Designing an antibody against a zinc D-Ala-D-Ala carboxypeptidase

The target is a zinc D-Ala-D-Ala carboxypeptidase from Bacteroidales: MTPNFPLAELLRSPTAQFHSVSNLPGMDELNALMDLAVYLLQPLRNAAGCPVTVTSGYRSPQLNKIVNGAKNSQHMKGQAADCTAPCGADRLLDILQSLNIPFDQAILYRKRNFLHLSYNPSNNRRQIIIKK

The starting Fv has heavy (HC) and light (LC) chains, each numbered sequentially: VH: DVQLQESGPSLVKPSQTLSLTCSVTGDSIRRLHWSWIRKFPGNRLEYMGYVDPLGIPYYNPSLKSRISITRDTSKNQYYLDLNSVTTEDTATYYCANYFLDYWGQGTLVTVSA VL: DIVLTQSPATLSVTPGNSVSLSCRASQSVDLELHWYQQKSHESPRLLIKFVLFLMSGIPSRFSGSGSGTDFTLSINSVETEDFGMYFCQQDYSEPYTFGGGTKLEIK

This is the structural model for those sequences.
């Protein structure tokens, strides 16, 4: 998909595997994941200079219910990824803003130290939300 | 709705530089990686390299000392320069988008004295 | 470099029969394997992306399977328009590479 974000990482779910549920996107969600990787995740990774790990990418509707995800989650559309990095989620957010990398939503989870990122080519709002 | 078109000479002499242009319509070359691929006689395909959204190239190591991929975002064009060509560089040259779902029509370049 | 070995080099088939084309990688490429068709005097056409995902406009008789190092393109009930060259390609690791191709021809 991109040098640092293969499709398997964007589909990987230990939770889906544990519950024996499918986590395969349709073509629309695959195309959204390709946009997410090319326009947001890979540029952010290049600027960070450290590994960026996708802990949750695409979620099938069944998987989203199991993880208590939002009813209209962008993860179900292939538009979102939850990311961690050794440099910290705060640092990823700083890089995202300073380099004007396009995004729809960025949610910083401070205690859990991860960054939720979404990309929607028809509506990139650059919305930032900080949560505990 | 992306369209790509290769242009350049069809004949190049040995030791010269092969220079090709890819004109892109329907998308901005600023936003994606854009690729060059060639097909040798005998149906062997070689991925030559790409230019990324920041204008930074990646080159196949087999070509690294001879290849240059550049772009002009104001013209929505990107370019291939292959130095010091030999008859072994005779091939059909394709430009393509990053995911290789849109290809140019291809242009045959013959290297011959 | 990741070497993709396609077999057979040539496959002769009577229209209506089904075929399987093999692509084997020298090391794992996960799901980063794609299939192309190229007919004479045409540019390559992407058939299947990421092993499994059939591109829009490609007939449903085409399918892909495999993961890691062993991949298969299957064509159920081959039609006359299916004859030509078939290539696999990986973009898991740079340099990106293509297989040597399988020629599908009429028996």
């Amino acid at each position: 998909m991109t040098p640092n974000f293969p499709l398997a990482e964007l589909l990987r779910s230990p939770t889906a595997q544990f519950h024996s549920v499918s986590n395969l996107p349709g073509m629309d969600e695959l195309n959204a994941l390709m946009d997410l990787a090319v326009y947001l995740l890979q540029p952010l990774r290049n600027a960070a200079g450290c590994p960026v790990t996708v802990t949750s990418g695409y979620r099938s509707p069944q998987l989203n219910k199991i993880v208590n995800g939002a009813k209209n989650s962008q993860h179900m559309k292939g538009q979102a990824a939850d990311c961690t990095a050794p440099c910290g989620a705060d640092r990823l957010l700083d890089i995202l803003q300073s380099l004007n990398i396009p995004f729809d939503q960025a949610i910083l989870y401070r205690k859990r130290n991860f960054l939720h990122l979404s990309y929607n080519p028809s509506n990139n709002r650059r919305q930032i939300i900080i949560k505990k | 709705d992306v369209q790509l078109q290769e242009s350049g000479p069809s004949l190049v002499k040995p030791s010269q530089t092969l220079s090709l242009t890819c004109s892109v319509t329907g998308d901005s070359i600023r936003r994606l990686h854009w690729s060059w691929i060639r097909k040798f006689p005998g149906n062997r395909l070689e991925y030559m390299g790409y230019v990324d959204p920041l204008g930074i190239p990646y080159y196949n190591p087999s070509l690294k000392s001879r290849i240059s991929i550049t772009r002009d975002t104001s013209k929505n064009q990107y370019y291939l320069d292959l130095n010091s060509v030999t008859t072994e560089d005779t091939a059909t040259y394709y430009c393509a988008n990053y995911f290789l779902d849109y290809w140019g029509q291809g242009t045959l370049v013959t290297v011959s004295a | 470099d990741i070497v993709l070995t396609q077999s057979p080099a040539t496959l002769s088939v009577t229209p209506g029969n089904s075929v399987s084309l093999s692509c084997r990688a020298s090391q794992s490429v996960d799901l980063e394997l794609h299939w192309y068709q190229q007919k004479s005097h045409e540019s390559p056409r992407l058939l299947i992306k990421f092993v499994l995902f059939l591109m829009s406009g490609i007939p449903s008789r085409f399918s892909g399977s495999g993961s890691g190092t062993d991949f298969t393109l299957s064509i159920n009930s081959v039609e006359t328009e299916d004859f030509g060259m078939y290539f696999c390609q990986q973009d898991y690791s740079e340099p990106y590479t293509f297989g040597g191709g399988t020629k599908l021809e009429i028996k």

Every structure and binding outcome here is a computational prediction, not a measurement.

Problem. LC Asp30, in CDR-L1, only grazes the target's Ala8. What does LC D30E do?

Solution. Predicted affinity rises, and this mutant becomes the reference. LC Glu30 rests against Ala8, probably thanks to its extra methylene. LC Leu31 and LC Lys49 also gain contact with the target's Leu7 and Leu30, respectively.

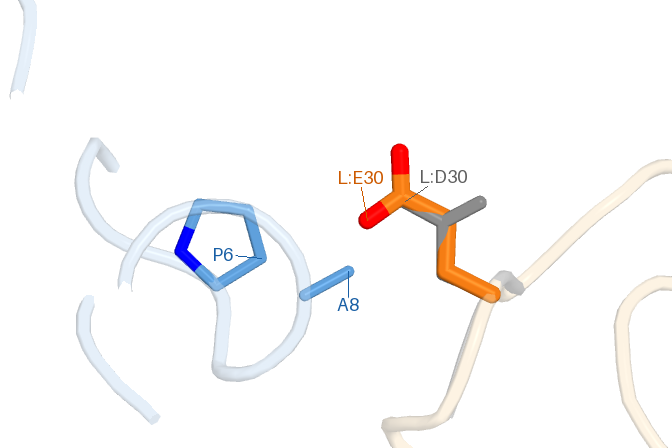
LC D30E beside target Pro6 and Ala8, with the old side chain gray, the new one orange and the target blue. Only one of the repeated predictions is pictured each time, with dashes for its possible hydrogen bonds; a bond that most other predictions lack is treated as absent in the text.

Problem. LC Glu32, also in CDR-L1, hydrogen-bonds to the backbone of target Met1 and Leu7 and lies against Pro6. How does LC E32D fare?

Solution. Predicted binding is stronger, making this the new reference. Aspartate keeps those contacts, while LC Asp91 gains hydrogen bonds to the Met1 backbone and HC Tyr98 meets target Val38. The shorter side chain may let the target's N-terminus settle closer.

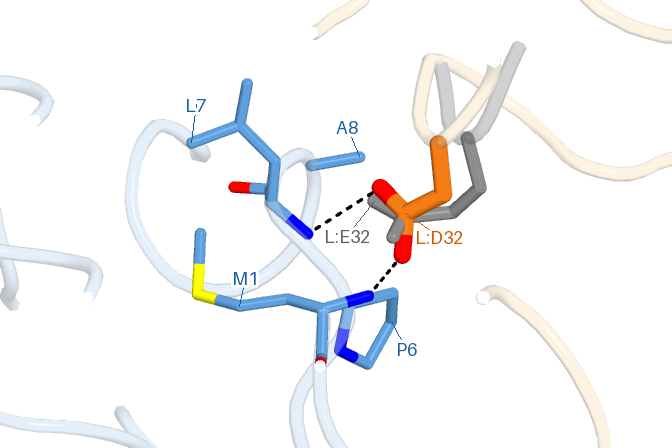
LC E32D with target Met1, Pro6, Leu7 and Ala8.

Problem. HC Pro53 in CDR-H2 skims target Tyr39, LC Asp32 holds the Met1 and Leu7 backbone, and LC Tyr92 in CDR-L3 leans on Pro6. What follows from HC P53F + LC D32N + LC Y92A?

Solution. Predicted affinity falls sharply. HC Phe53 reaches target Tyr39, Pro43 and Ile101, but LC Asn32 loses the Met1 bond, LC Ala92 leaves Pro6, and HC Phe99 loses Met1. A looser grip on the N-terminus is plausible, though no single mutation can be blamed.

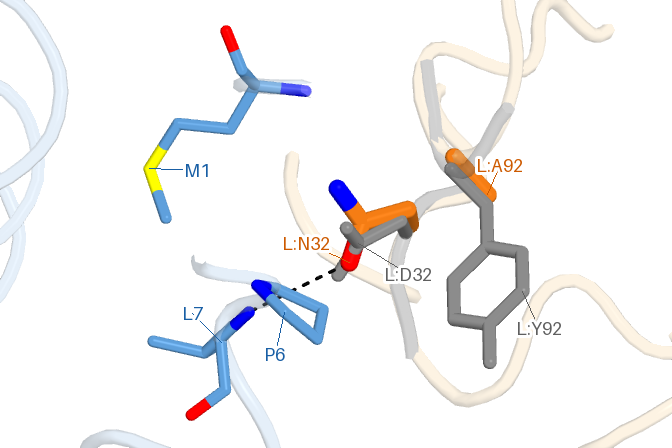
LC D32N + LC Y92A with target Met1, Pro6 and Leu7.

Problem. HC Phe99, in CDR-H3, sits against target Met1, Met34 and Val38. What is the effect of HC F99Y?

Solution. Predicted affinity is about the same, so the reference stays. Tyrosine adds hydrogen bonds to target Asp35 but gives up Met1, and the two effects may cancel.

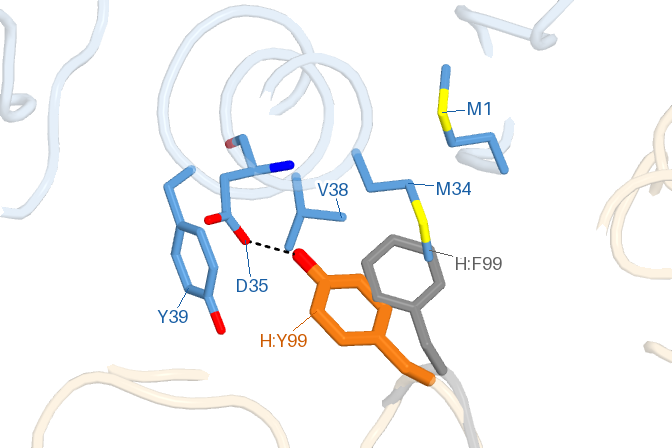
HC F99Y with target Met1, Met34, Asp35, Val38 and Tyr39.

Problem. HC His33, in CDR-H1, brushes target Val38 and Tyr39. In CDR-L2, LC Leu52 has no lasting contact, while LC Phe53 covers target Pro25, Met27 and Leu30. What does HC H33L + LC L52I + LC F53Y do?

Solution. The modelled interface improves, and all three mutations enter the reference. HC Leu33 packs against Val38 and Tyr39, a nonpolar patch that plausibly suits leucine. LC Tyr53 adds a hydrogen bond to the Pro25 backbone, and LC Ile52 stays out of contact. This mutant alone cannot apportion the credit.

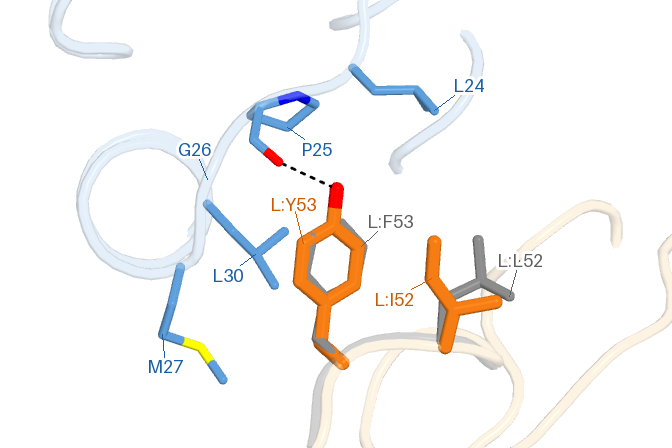
LC F53Y + LC L52I with target Leu24, Pro25, Gly26, Met27 and Leu30.

Problem. LC Tyr92 rests on target Pro6. How does LC Y92R compare?

Solution. Predicted binding is essentially unchanged, and the mutation is not kept. Arginine also lies against Pro6, its long aliphatic stem perhaps standing in for the ring.

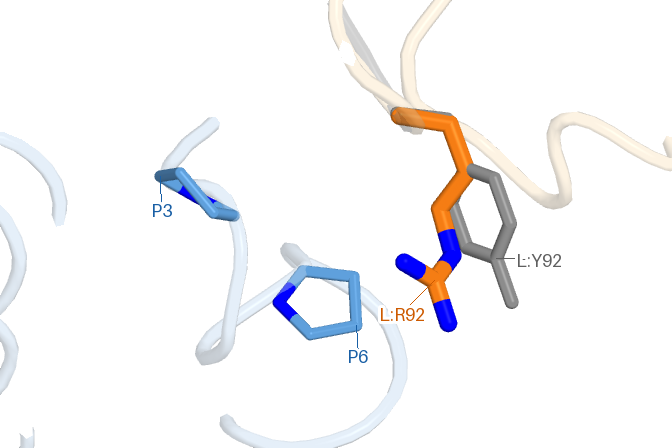
LC Y92R with target Pro3 and Pro6.

Problem. HC Leu33 contacts target Val38 and Tyr39. What happens with HC L33M?

Solution. Predicted affinity holds steady, and leucine stays. Methionine keeps only Val38, but HC Pro53 now meets Tyr39, which may compensate.

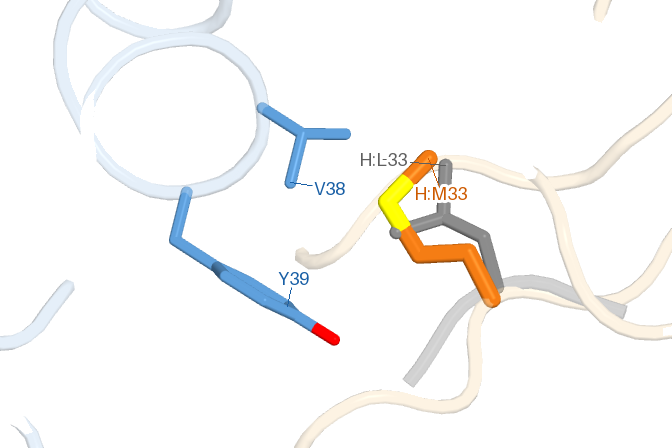
HC L33M with target Val38 and Tyr39.

Problem. LC Tyr53 covers target Pro25, Met27 and Leu30 and hydrogen-bonds to the Pro25 backbone. What does the reversion LC Y53F do?

Solution. The modelled interface is about as good, so tyrosine remains. Phenylalanine keeps the packing without the hydrogen bond. The hydroxyl therefore seems dispensable, hinting that HC H33L contributes more to the earlier gain, though it is never tested alone.

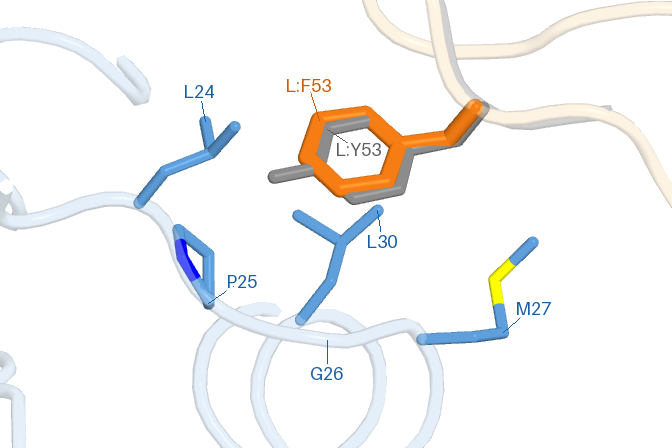
LC Y53F with target Leu24, Pro25, Gly26, Met27 and Leu30.

Problem. LC Asp32 binds the backbone of target Met1 and Leu7. Framework residue LC Lys49 lies along Met27, Leu30 and Met34 and hydrogen-bonds to Asn31, while LC Tyr96 in CDR-L3 skims Met1, Thr2 and Pro3. What comes of LC D32E + LC K49N + LC Y96F?

Solution. Predicted binding is much weaker. LC Glu32 keeps its hydrogen bonds, but LC Asp91 loses its backbone pairing with Met1. LC Asn49 only brushes Met34, and LC Phe96 has no stable contact. Undoing the earlier gain at LC 32 and shortening LC 49 probably both contribute.

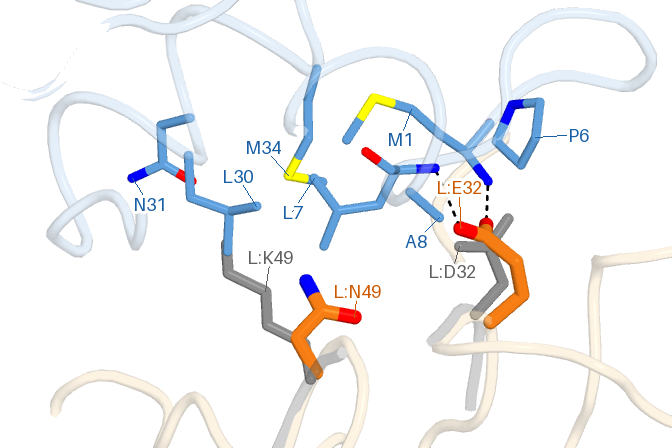
LC D32E + LC K49N with target Met1, Pro6, Leu7, Ala8, Leu30, Asn31 and Met34.

Problem. HC Tyr98, in CDR-H3, hydrogen-bonds to the target's Met1 backbone and touches Val38. LC Leu31 contacts Leu7 and Ala8, and LC Tyr53 covers Pro25, Met27 and Leu30. How does HC Y98S + LC L31I + LC Y53L fare?

Solution. The modelled interface deteriorates badly, and the antibody shifts on the target. HC Ser98 and LC Leu53 make only glancing contact, LC Ile31 keeps just Leu7, and LC Asp32 loses its Met1 bond. Removing both aromatic rings likely leaves gaps, though their effects are not separated.

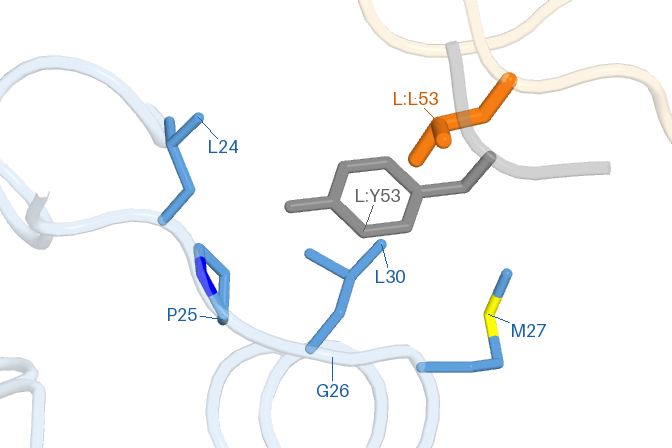
LC Y53L with target Leu24, Pro25, Gly26, Met27 and Leu30.

Problem. LC Tyr92 leans on target Pro6. What does LC Y92W change?

Solution. Predicted affinity hardly moves, and the reference stands. Tryptophan only skims Met1, Pro3 and Pro6, suggesting that snug packing here matters little.

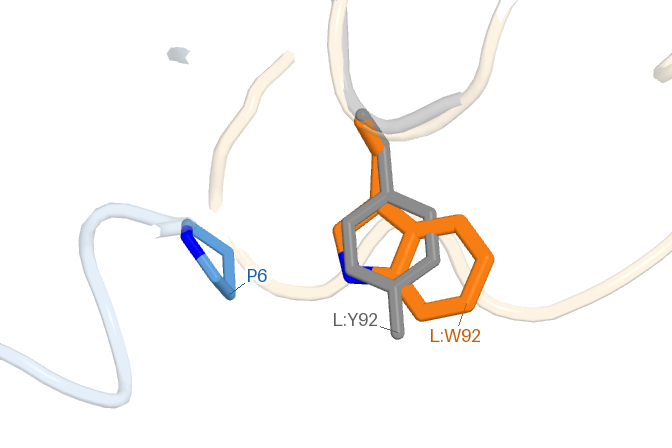
LC Y92W with target Pro6.

Problem. LC Leu31, in CDR-L1, sits against target Leu7 and Ala8. What does LC L31I do alone?

Solution. Predicted binding is comparable, and leucine is retained. Isoleucine makes the same contacts, so the earlier triple mutant's decline more likely stems from its lost tyrosines.

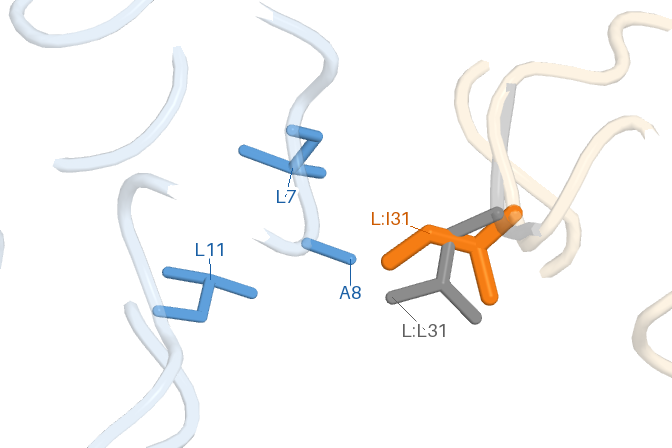
LC L31I with target Leu7, Ala8 and Leu11.

Problem. LC Phe50, in CDR-L2, nestles among target Met1, Leu7, Leu30 and Met34. LC Asp32 binds the Met1 and Leu7 backbone, and LC Tyr53 covers Pro25, Met27 and Leu30. What results from LC D32Y + LC F50L + LC Y53F?

Solution. Predicted affinity is far lower, and no reliable binding pose emerges. Since LC Y53F is neutral alone, suspicion falls on the others: tyrosine may crowd the carboxylate's site, and leucine may underfill the hydrophobic patch.

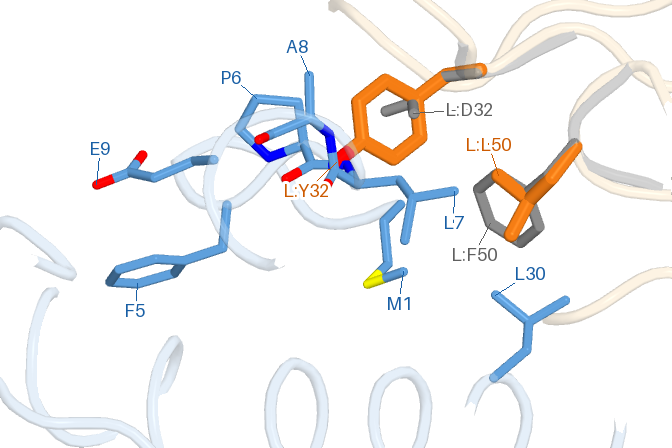
LC D32Y + LC F50L, overlaid on the reference pose, with target Met1, Phe5, Pro6, Leu7, Ala8, Glu9 and Leu30.

Problem. HC Arg31 in CDR-H1 grazes target Tyr39, LC Phe50 contacts Met1, Leu7, Leu30 and Met34, and LC Tyr92 rests on Pro6. What about HC R31L + LC F50L + LC Y92D?

Solution. Predicted affinity falls steeply, again leaving the pose uncertain. Both mutants with this result share LC F50L, which implicates the phenylalanine without proving its role.

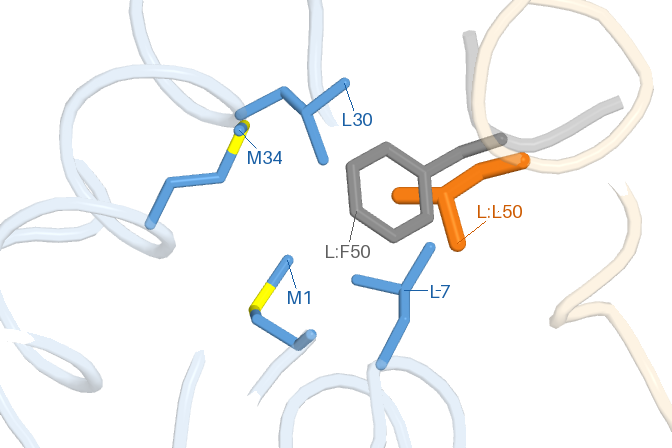
LC F50L with target Met1, Leu7, Leu30 and Met34.

Problem. HC Phe99 touches target Met1, Met34 and Val38. How does HC F99W compare?

Solution. Predicted affinity stays level, and phenylalanine is kept. Tryptophan meets the same residues, so the site apparently accepts a larger ring without rewarding it.

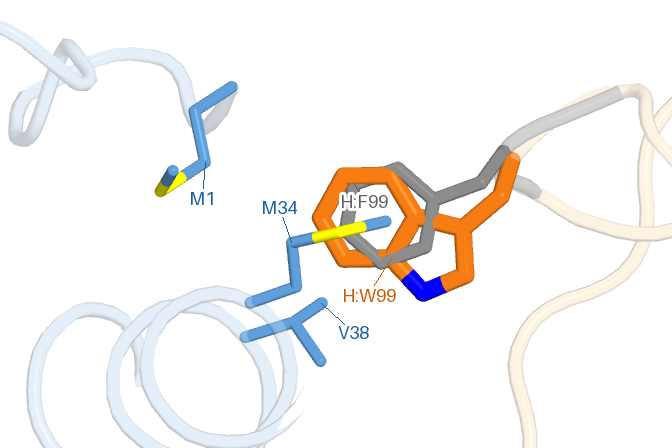
HC F99W with target Met1, Met34 and Val38.

Problem. HC Pro53 skims target Tyr39, LC Tyr96 skims Met1, Thr2 and Pro3, and LC Met55 in CDR-L2 has no lasting contact. What does HC P53M + LC M55W + LC Y96Q do?

Solution. Predicted binding is much the same, and none is adopted. HC Met53 reaches target Tyr39, Ile101 and Pro102, LC Trp55 meets Met27 and Met34, and LC Gln96 is out of contact. However, LC Lys49 loses Met27, Leu30 and Asn31, so gains and losses may balance.

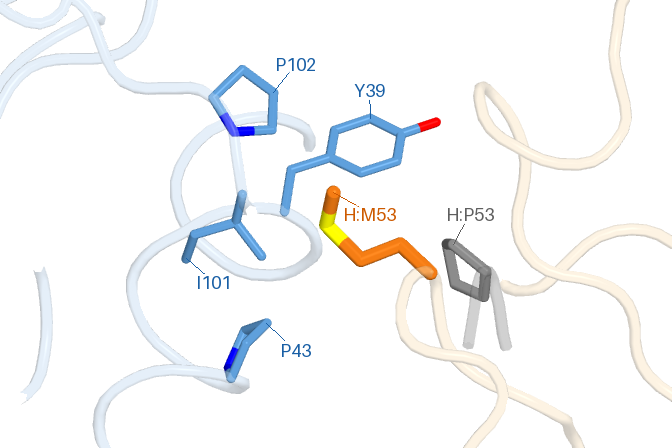
HC P53M with target Tyr39, Pro43, Ile101 and Pro102.

Problem. LC Met55 makes no stable contact with the target. What follows from LC M55E?

Solution. The modelled interface is no better or worse, so the reference stays. Glutamate just grazes target Met27, probably too peripheral to matter, while some HC contacts around Tyr39 rearrange.

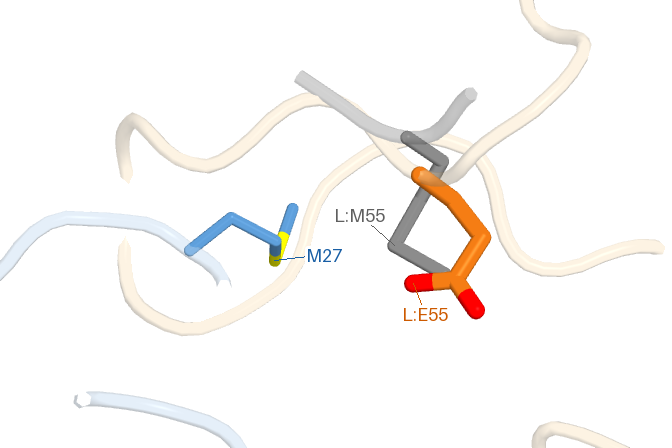
LC M55E with target Met27.

The best design carries HC H33L + LC D30E + LC E32D + LC L52I + LC F53Y. Its pose is confidently modelled, and its predicted affinity is much higher than at the start: VH: DVQLQESGPSLVKPSQTLSLTCSVTGDSIRRLLWSWIRKFPGNRLEYMGYVDPLGIPYYNPSLKSRISITRDTSKNQYYLDLNSVTTEDTATYYCANYFLDYWGQGTLVTVSA VL: DIVLTQSPATLSVTPGNSVSLSCRASQSVELDLHWYQQKSHESPRLLIKFVIYLMSGIPSRFSGSGSGTDFTLSINSVETEDFGMYFCQQDYSEPYTFGGGTKLEIK

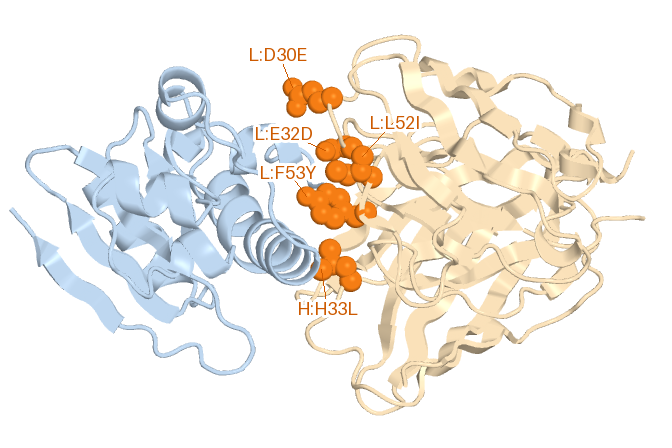
The final complex, with the target pale blue, the antibody pale orange and the mutated side chains as orange spheres.

The predictions favor a binder that holds the target's N-terminal backbone with hydrogen bonds and covers the neighboring hydrophobic surface. LC Asp32, LC Asp91 and HC Tyr98 anchor target Met1, with aspartate preferred to glutamate at LC 32. At LC 30, the longer glutamate better suits target Ala8.

Aromatic rings supply much of the cover: LC Phe50 among target Met1, Leu7, Leu30 and Met34, phenylalanine or tyrosine at LC 53 over Pro25, Met27 and Leu30, and phenylalanine, tyrosine or tryptophan at HC 99 against Met34 and Val38. Aliphatic side chains suit HC 33 and LC 31, and the long LC Lys49 spans target Met27, Leu30 and Met34.

The predictions argue against shrinking HC Tyr98, LC Lys49, LC Phe50 or LC Tyr53, and against replacing LC Asp32, although the large losses all come from combined mutations. Extra bulk at LC 55 or LC 92 and extra hydrogen bonds from HC 99 or LC 53 bring no clear predicted gain.